The starting design is a 117-residue nanobody that sits against a mostly helical patch of its target, a DUF309 domain-containing protein from a Marinimicrobia bacterium. Every structure here is a prediction, and each effect on binding is judged from the modelled interface rather than measured. Residues are numbered sequentially along each chain, not by an antibody scheme.

Target sequence: MKSEEFKKNDLYSAGLNSFKNKQFYEAHEFWEELWIDYNLSDSKFIQGLIQLSVAYFHITNSNKKGAISLFKKCYVKLKLFAPCHREINISNILRKIQMSQDLLLRIDDMKEFDWSLVPKLED

Starting nanobody: EVQLVESGGGLVQPGGSLRLSCVGSGRISDIGKMGWYRQAPGQEPEFLARINIRGNINYADSVKGRFTISRDLAKSTVYLQMDYLKPEDTAVYYCNAEGSYESDEAWGQGTQVTVSS

This is the structural model for those sequences.
């Protein structure tokens, strides 16, 4: 059996890789399994990542209201870990969330969303 | 939204036992974890036990072996069985519920446990 620490790292990394590839549904599934199955000292950080991924997933389903709601929720959670956590630049994520929300308010067709606004979680 | 109501607190002698209950209502389907915390006067809240929707359980080291968390899914209820109680266990005990993304954290109003001769 893999150690508990190895299993946590596998799930976290799988979520990061899925998110990087814009596989937002898969990213949320990996991070949700991590959040559900393990006792994390930074569980609110993982919860924030889940919400961030589901927010972008909502955009792919043309659910503007759902995306805006989850961007607000993840912003509050991720802000607790600014400016840097798990070697990720949290301040940059927060800025990208704001830019993503601003764009959503300006567009009527979700197909016009600028996917370059998705933050890079690995630097 | 989720509402939580704790019960079962009271006064008990050292070495005694109590069983706390936490009844949940509302948007329960969003909940991934339920658990128990306690807070003594002038202290930060302390995590005690958590049970997730898959039935996996975590305990704080301070209570492992003395406290047991369990649930009754049909009654939407989570229990904390507390055995071999000590004066140091005196606190207000809170039930907590968490969702992964849709529902935020919910807390009950607390139930007082007092361990005294």

The nanobody's CDR1 and CDR2 loops gather around target W35, I36, D37 and N39. CDR3 runs past target W35, E32 and Q47, sets its Y101 against I50, Q51 and V54, and pairs acidic side chains with K44 and K77. All mutations are in the nanobody, each set made on the running best, which begins as this design.

Claim: a design with R50Y, N52G and S100I is predicted to bind about as well as the start. R50, N52 and S100 hydrogen-bond to target N39, the I36 backbone and E32, respectively. True or false?

True, about equally, so the start remains the running best. Y50 bonds to the target backbone at I36 and Y38, G52 only grazes I36, and I100 rests against E32 without a hydrogen bond. Nanobody N56 and Y101 also gain bonds to target I36 and H28, so gains may offset losses.

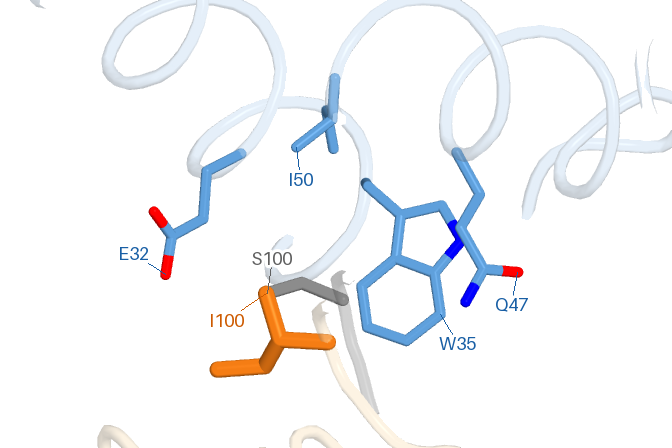
S100I beside target E32, W35, Q47 and I50, with the old side chain gray, the new one orange and target residues blue. Dashes in these pictures mark polar contacts in a single prediction; the text counts only contacts that most of the models share.

Are K33M, N56D and D104S together a neutral change for predicted binding? K33 lies against target W35 and I36 and bonds to the W35 backbone, N56 brushes D37, and D104 forms a salt bridge with K77.

No, they are strongly detrimental, and the design cannot be placed reliably. Methionine lacks lysine's hydrogen-bonding amine, serine cannot form a salt bridge, and D56 may repel target D37. Any of these could contribute.

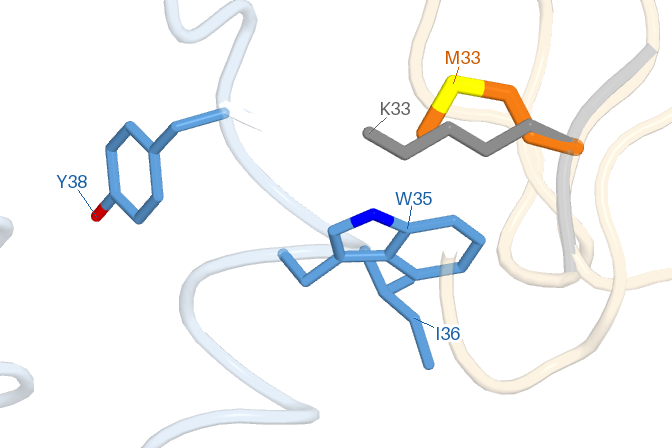
K33M near target W35, I36 and Y38, overlaid on the earlier pose.

True or false: G99M with D104F is expected to favor binding. G99 bonds to target Q47 through its backbone, and D104 pairs with K77.

False; the prediction is far worse, with no dependable pose. Phenylalanine gives up the charge pairing, a plausible cost, but methionine's share cannot be separated out.

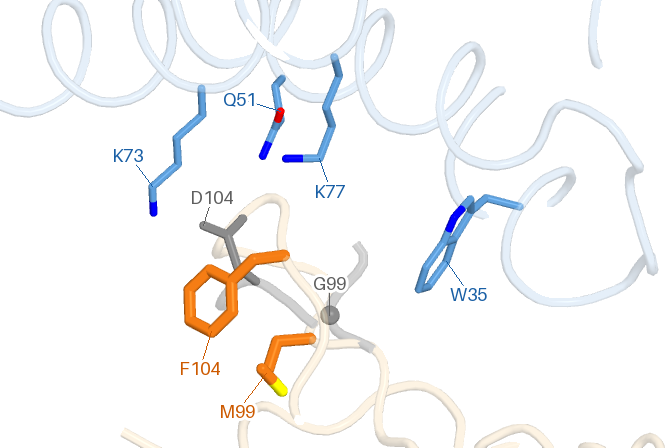
G99M and D104F with target W35, Q51, K73 and K77, overlaid on the earlier pose.

Claim: I31F, I57A and G99F leave predicted binding about the same. I31 and I57 have no consistent contact with the target, while G99 has its backbone bond to Q47. True or false?

False; the design scores far better and becomes the running best. F31 and A57 still make no lasting contact, and F99 keeps the bond. Elsewhere, S100 meets target I50 and D104 pairs with K73, while Y101 and E102 lose backbone bonds and E102 nears the like-charged E32. Replacing flexible glycine may steady CDR3, but the contacts do not single out a cause.

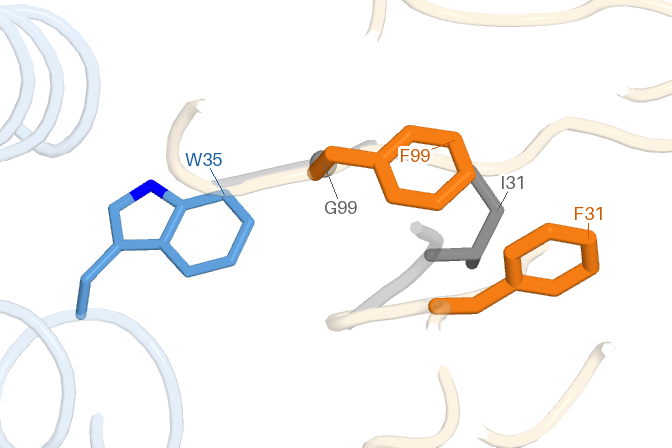
G99F and I31F, shown with target W35.

Is the pair I53L and S103K neutral for predicted binding? I53 rests on target I36, and S103 skims K73.

No, it is very harmful, leaving the pose uncertain. Leucine branches differently and may fit I36 less well, while K103 could be repelled by the target's lysine.

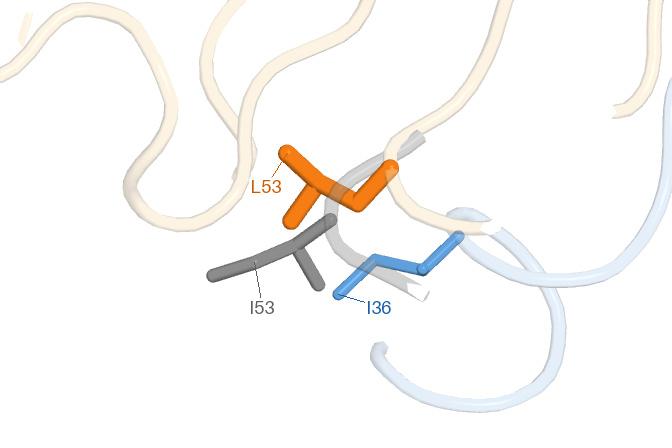
I53L beside target I36.

True or false: I53Y with Y101K should improve modelled binding. I53 touches target I36, and Y101 nestles among H28, I50, V54 and L70.

False; it fares far worse, and no trustworthy complex emerges. A charged lysine probably suits that largely hydrophobic pocket poorly, though the bulkier Y53 may also matter.

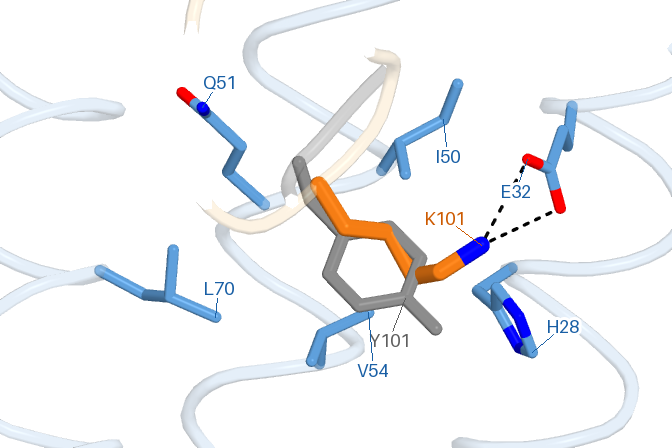
Y101K among target H28, E32, I50, Q51, V54 and L70.

Claim: the G32L and R54Y design matches the running best in predicted binding. G32 lightly touches target W35, and R54 forms a salt bridge with D37. True or false?

False; it does much worse and finds no convincing position. Tyrosine cannot replace arginine's positive charge, and leucine may crowd a spot sized for something smaller.

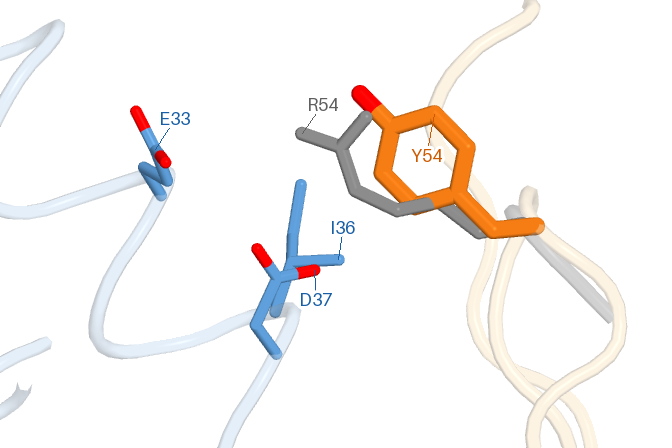
R54Y near target E33, I36 and D37, overlaid on the earlier pose.

Are N58K and S103R neutral in the prediction? The old residues make only glancing contact with target N39 and K73, respectively.

No, they are detrimental. K58 now leans on N39, while R103 still only skims K73. Positive charge near that lysine may outweigh the added contact.

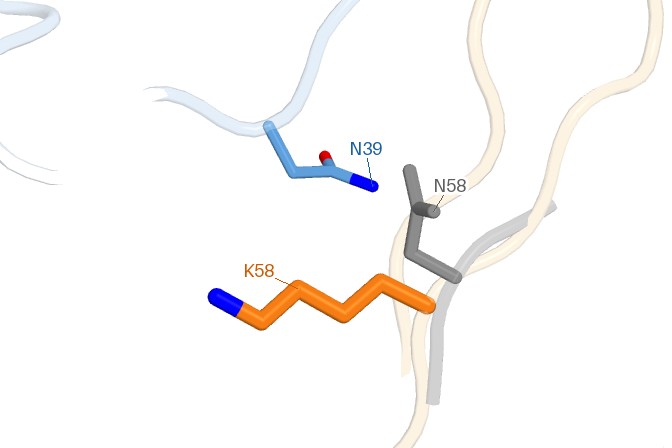
N58K beside target N39.

True or false: K33W with F99Q is predicted to strengthen binding. K33 holds the target backbone at W35, and F99 has a backbone bond to Q47.

False; the result is far worse, with the placement unresolved. Tryptophan may be too bulky to take over from lysine, and glutamine removes the ring at 99. Their effects cannot be told apart.

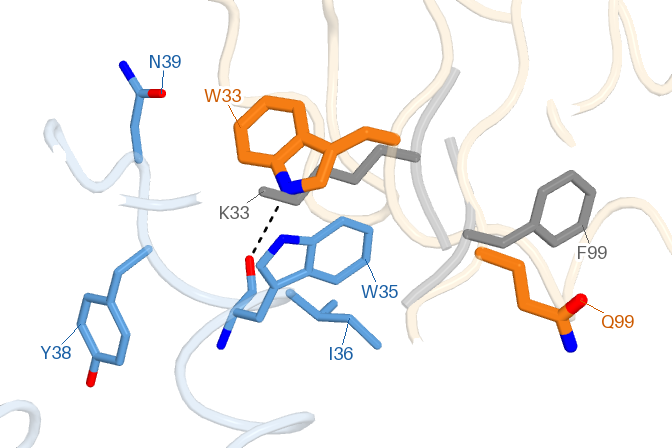
K33W and F99Q with target W35, I36, Y38 and N39.

Claim: E98F with D104N leaves computed binding roughly unchanged. E98 lies against target W35, and D104 pairs with K73. True or false?

False; it drops sharply, and the pose is unreliable. Both mutations remove negative charge from a loop facing target lysines, which may be the cost.

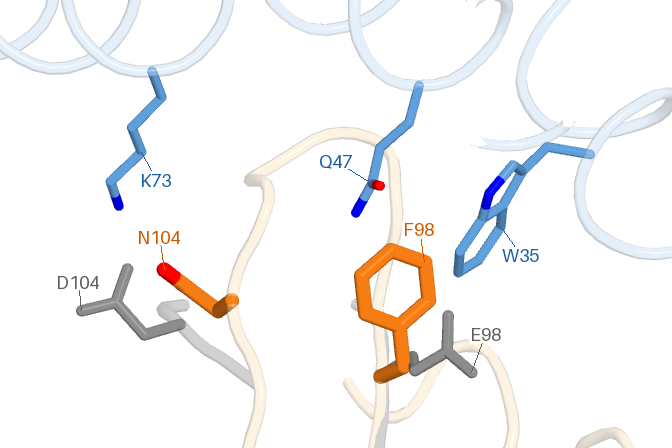
E98F and D104N with target W35, Q47 and K73, overlaid on the earlier pose.

Do R50N and F99W make a neutral change to predicted binding? R50 now only brushes target N39, and F99 bonds to Q47 through its backbone.

No, they are beneficial, and this design becomes the running best. N50 makes no regular contact and W99 keeps the backbone bond, while nanobody R54 and N58 settle against target I36 and N39. A shorter residue at 50 may let CDR2 sit closer, or the larger ring may support CDR3.

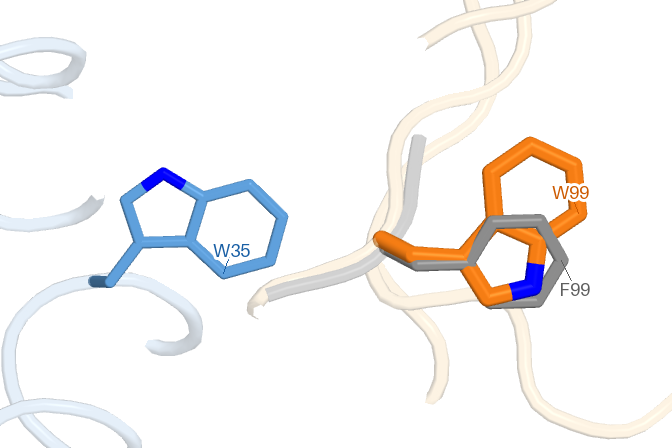
F99W, shown with target W35.

True or false: G32Y, W99V and D104Q together would favor binding in the model. G32 grazes target W35, W99 has the backbone bond to Q47, and D104 is now only loosely in touch with K73.

False; they disfavor it heavily, and no clear pose is found. Bulk at 32, a lost ring at 99 and a lost charge at 104 are all possible causes.

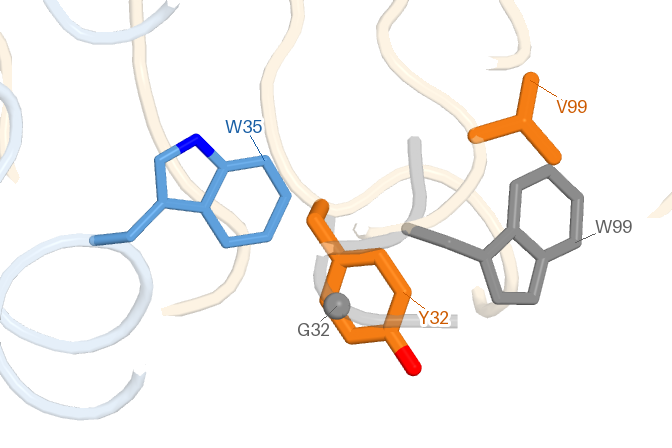
G32Y and W99V, shown with target W35.

Claim: G32A with E98D is predicted to bind about as well as the running best. G32 just reaches target W35, and E98 lies against it. True or false?

False; it does better and becomes the running best. A32 has no persistent contact, while D98 stays against W35 and adds a hydrogen bond to Q47. The shorter acid probably positions its carboxylate better, though alanine may also help by stiffening CDR1.

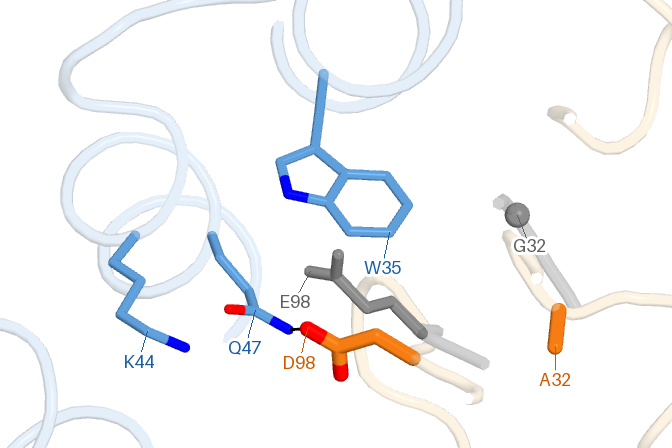
E98D and G32A with target W35, K44 and Q47.

Is the combination of N50S, N52I and S103T neutral for modelled binding? N50 skims target N39, N52 bonds to the I36 backbone, and S103 brushes K73.

No, it is detrimental. S50 bonds to N39, I52 lies along target residues 37 to 39, and T103 loses touch. Nanobody N56 and N58 also bond to N39, but K33 trades the W35 backbone for S43, and I53 and R54 leave I36. The new contacts apparently fail to repay that lost grip.

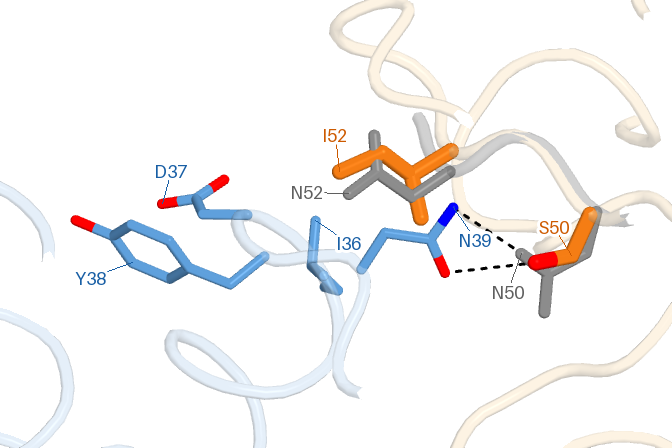
N52I and N50S with target I36, D37, Y38 and N39, the old binder overlaid on the new pose.

True or false: I53R with W99F is expected to help binding. I53 rests on target I36, and W99 bonds to Q47 through its backbone.

False; the prediction is worse. Both contacts survive, but E105 loses its salt bridge to target K44. Tryptophan may seat CDR3 better than phenylalanine, although R53 could also be responsible.

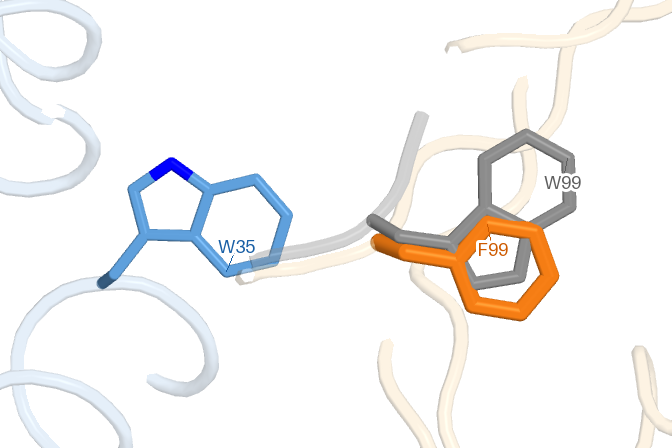
W99F, shown with target W35.

Claim: K33F, N52P and Y101H preserve predicted binding. K33 and N52 bond to the target backbone at W35 and I36, and Y101 fills the pocket by I50 and V54. True or false?

False; the design does far worse and has no credible pose. Neither phenylalanine's nor proline's side chain can hydrogen-bond, and histidine may fill the pocket less well.

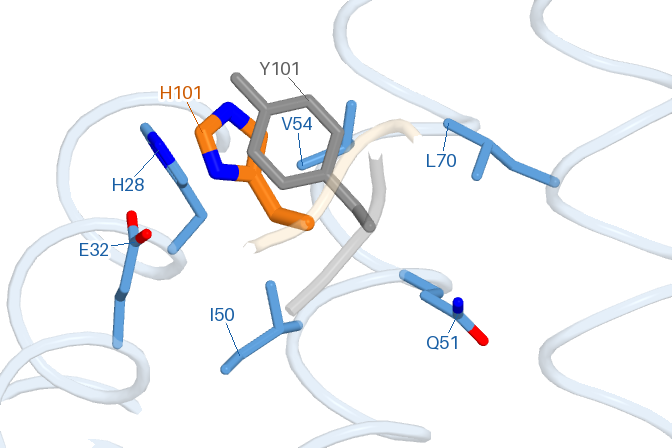
Y101H among target H28, E32, I50, Q51, V54 and L70.

Are K33Y and D98I neutral for computed binding? Both old residues flank target W35, with K33 bonding to its backbone and D98 to Q47.

No, they are severely detrimental, and the pose shifts. Y33 bonds to the backbone of W35 and Y38, and CDR2 gains bonds to D37 and N39. However, I98 and W99 lose their bonds to Q47, and S100 leaves E32. Dislodging CDR3 likely costs more than the other loops gain.

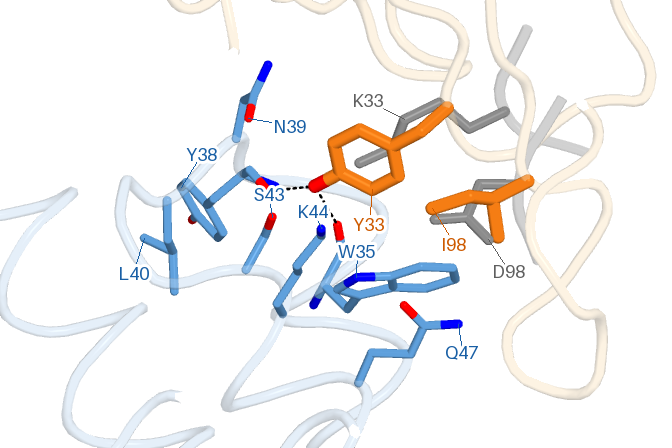
K33Y and D98I with target W35, Y38, N39, S43, K44 and Q47.

True or false: Y101F with E105Y would raise predicted affinity. Y101 sits among target H28, I50, V54 and L70, and E105 pairs with K44.

False; the prediction falls steeply, and the pose is in doubt. The pocket keeps an aromatic ring, so the missing hydroxyl or the lost salt bridge may be to blame.

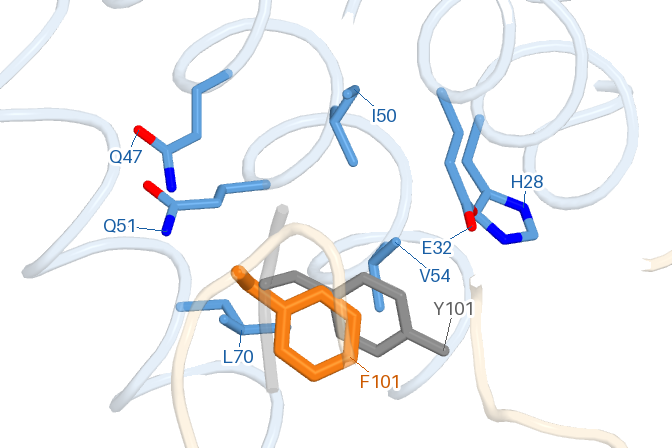
Y101F among target H28, E32, Q47, I50, Q51, V54 and L70.

The best design overall carries I31F, G32A, R50N, I57A, E98D and G99W. It has a confidently modelled interface and is predicted to bind far better than the start.

Final nanobody: EVQLVESGGGLVQPGGSLRLSCVGSGRISDFAKMGWYRQAPGQEPEFLANINIRGNANYADSVKGRFTISRDLAKSTVYLQMDYLKPEDTAVYYCNADWSYESDEAWGQGTQVTVSS

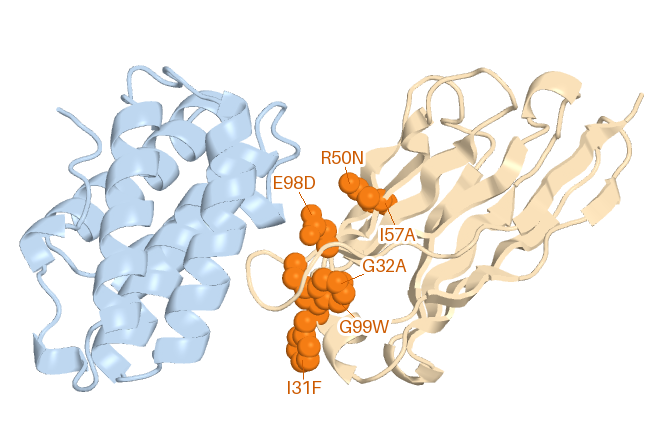
The whole final complex, with the target pale blue, the nanobody pale orange and side chains that differ from the start as orange spheres.

What does this target want from a binder? Since mutations always came in groups, the preference at each position is an inference. Around target W35, I36 and D37, the predictions favor nanobody K33 and N52 for backbone hydrogen bonds, I53 for hydrophobic contact and R54 for a salt bridge. In CDR3 they favor a short acid at 98 to reach Q47, a large aromatic at 99 despite its contact being through the backbone, and tyrosine at 101 for the pocket of H28, I50, V54 and L70. S100 supplies bonds to target E32 and Q51, and the acids at 104 and 105 answer K73 and K44.

The predictions disfavor bulk at nanobody position 32, positive charge at 103, removing CDR3's acids, and replacing K33 or Y101. Extra contacts near target N39 do not appear worth loosening the hold on W35, I36 or Q47.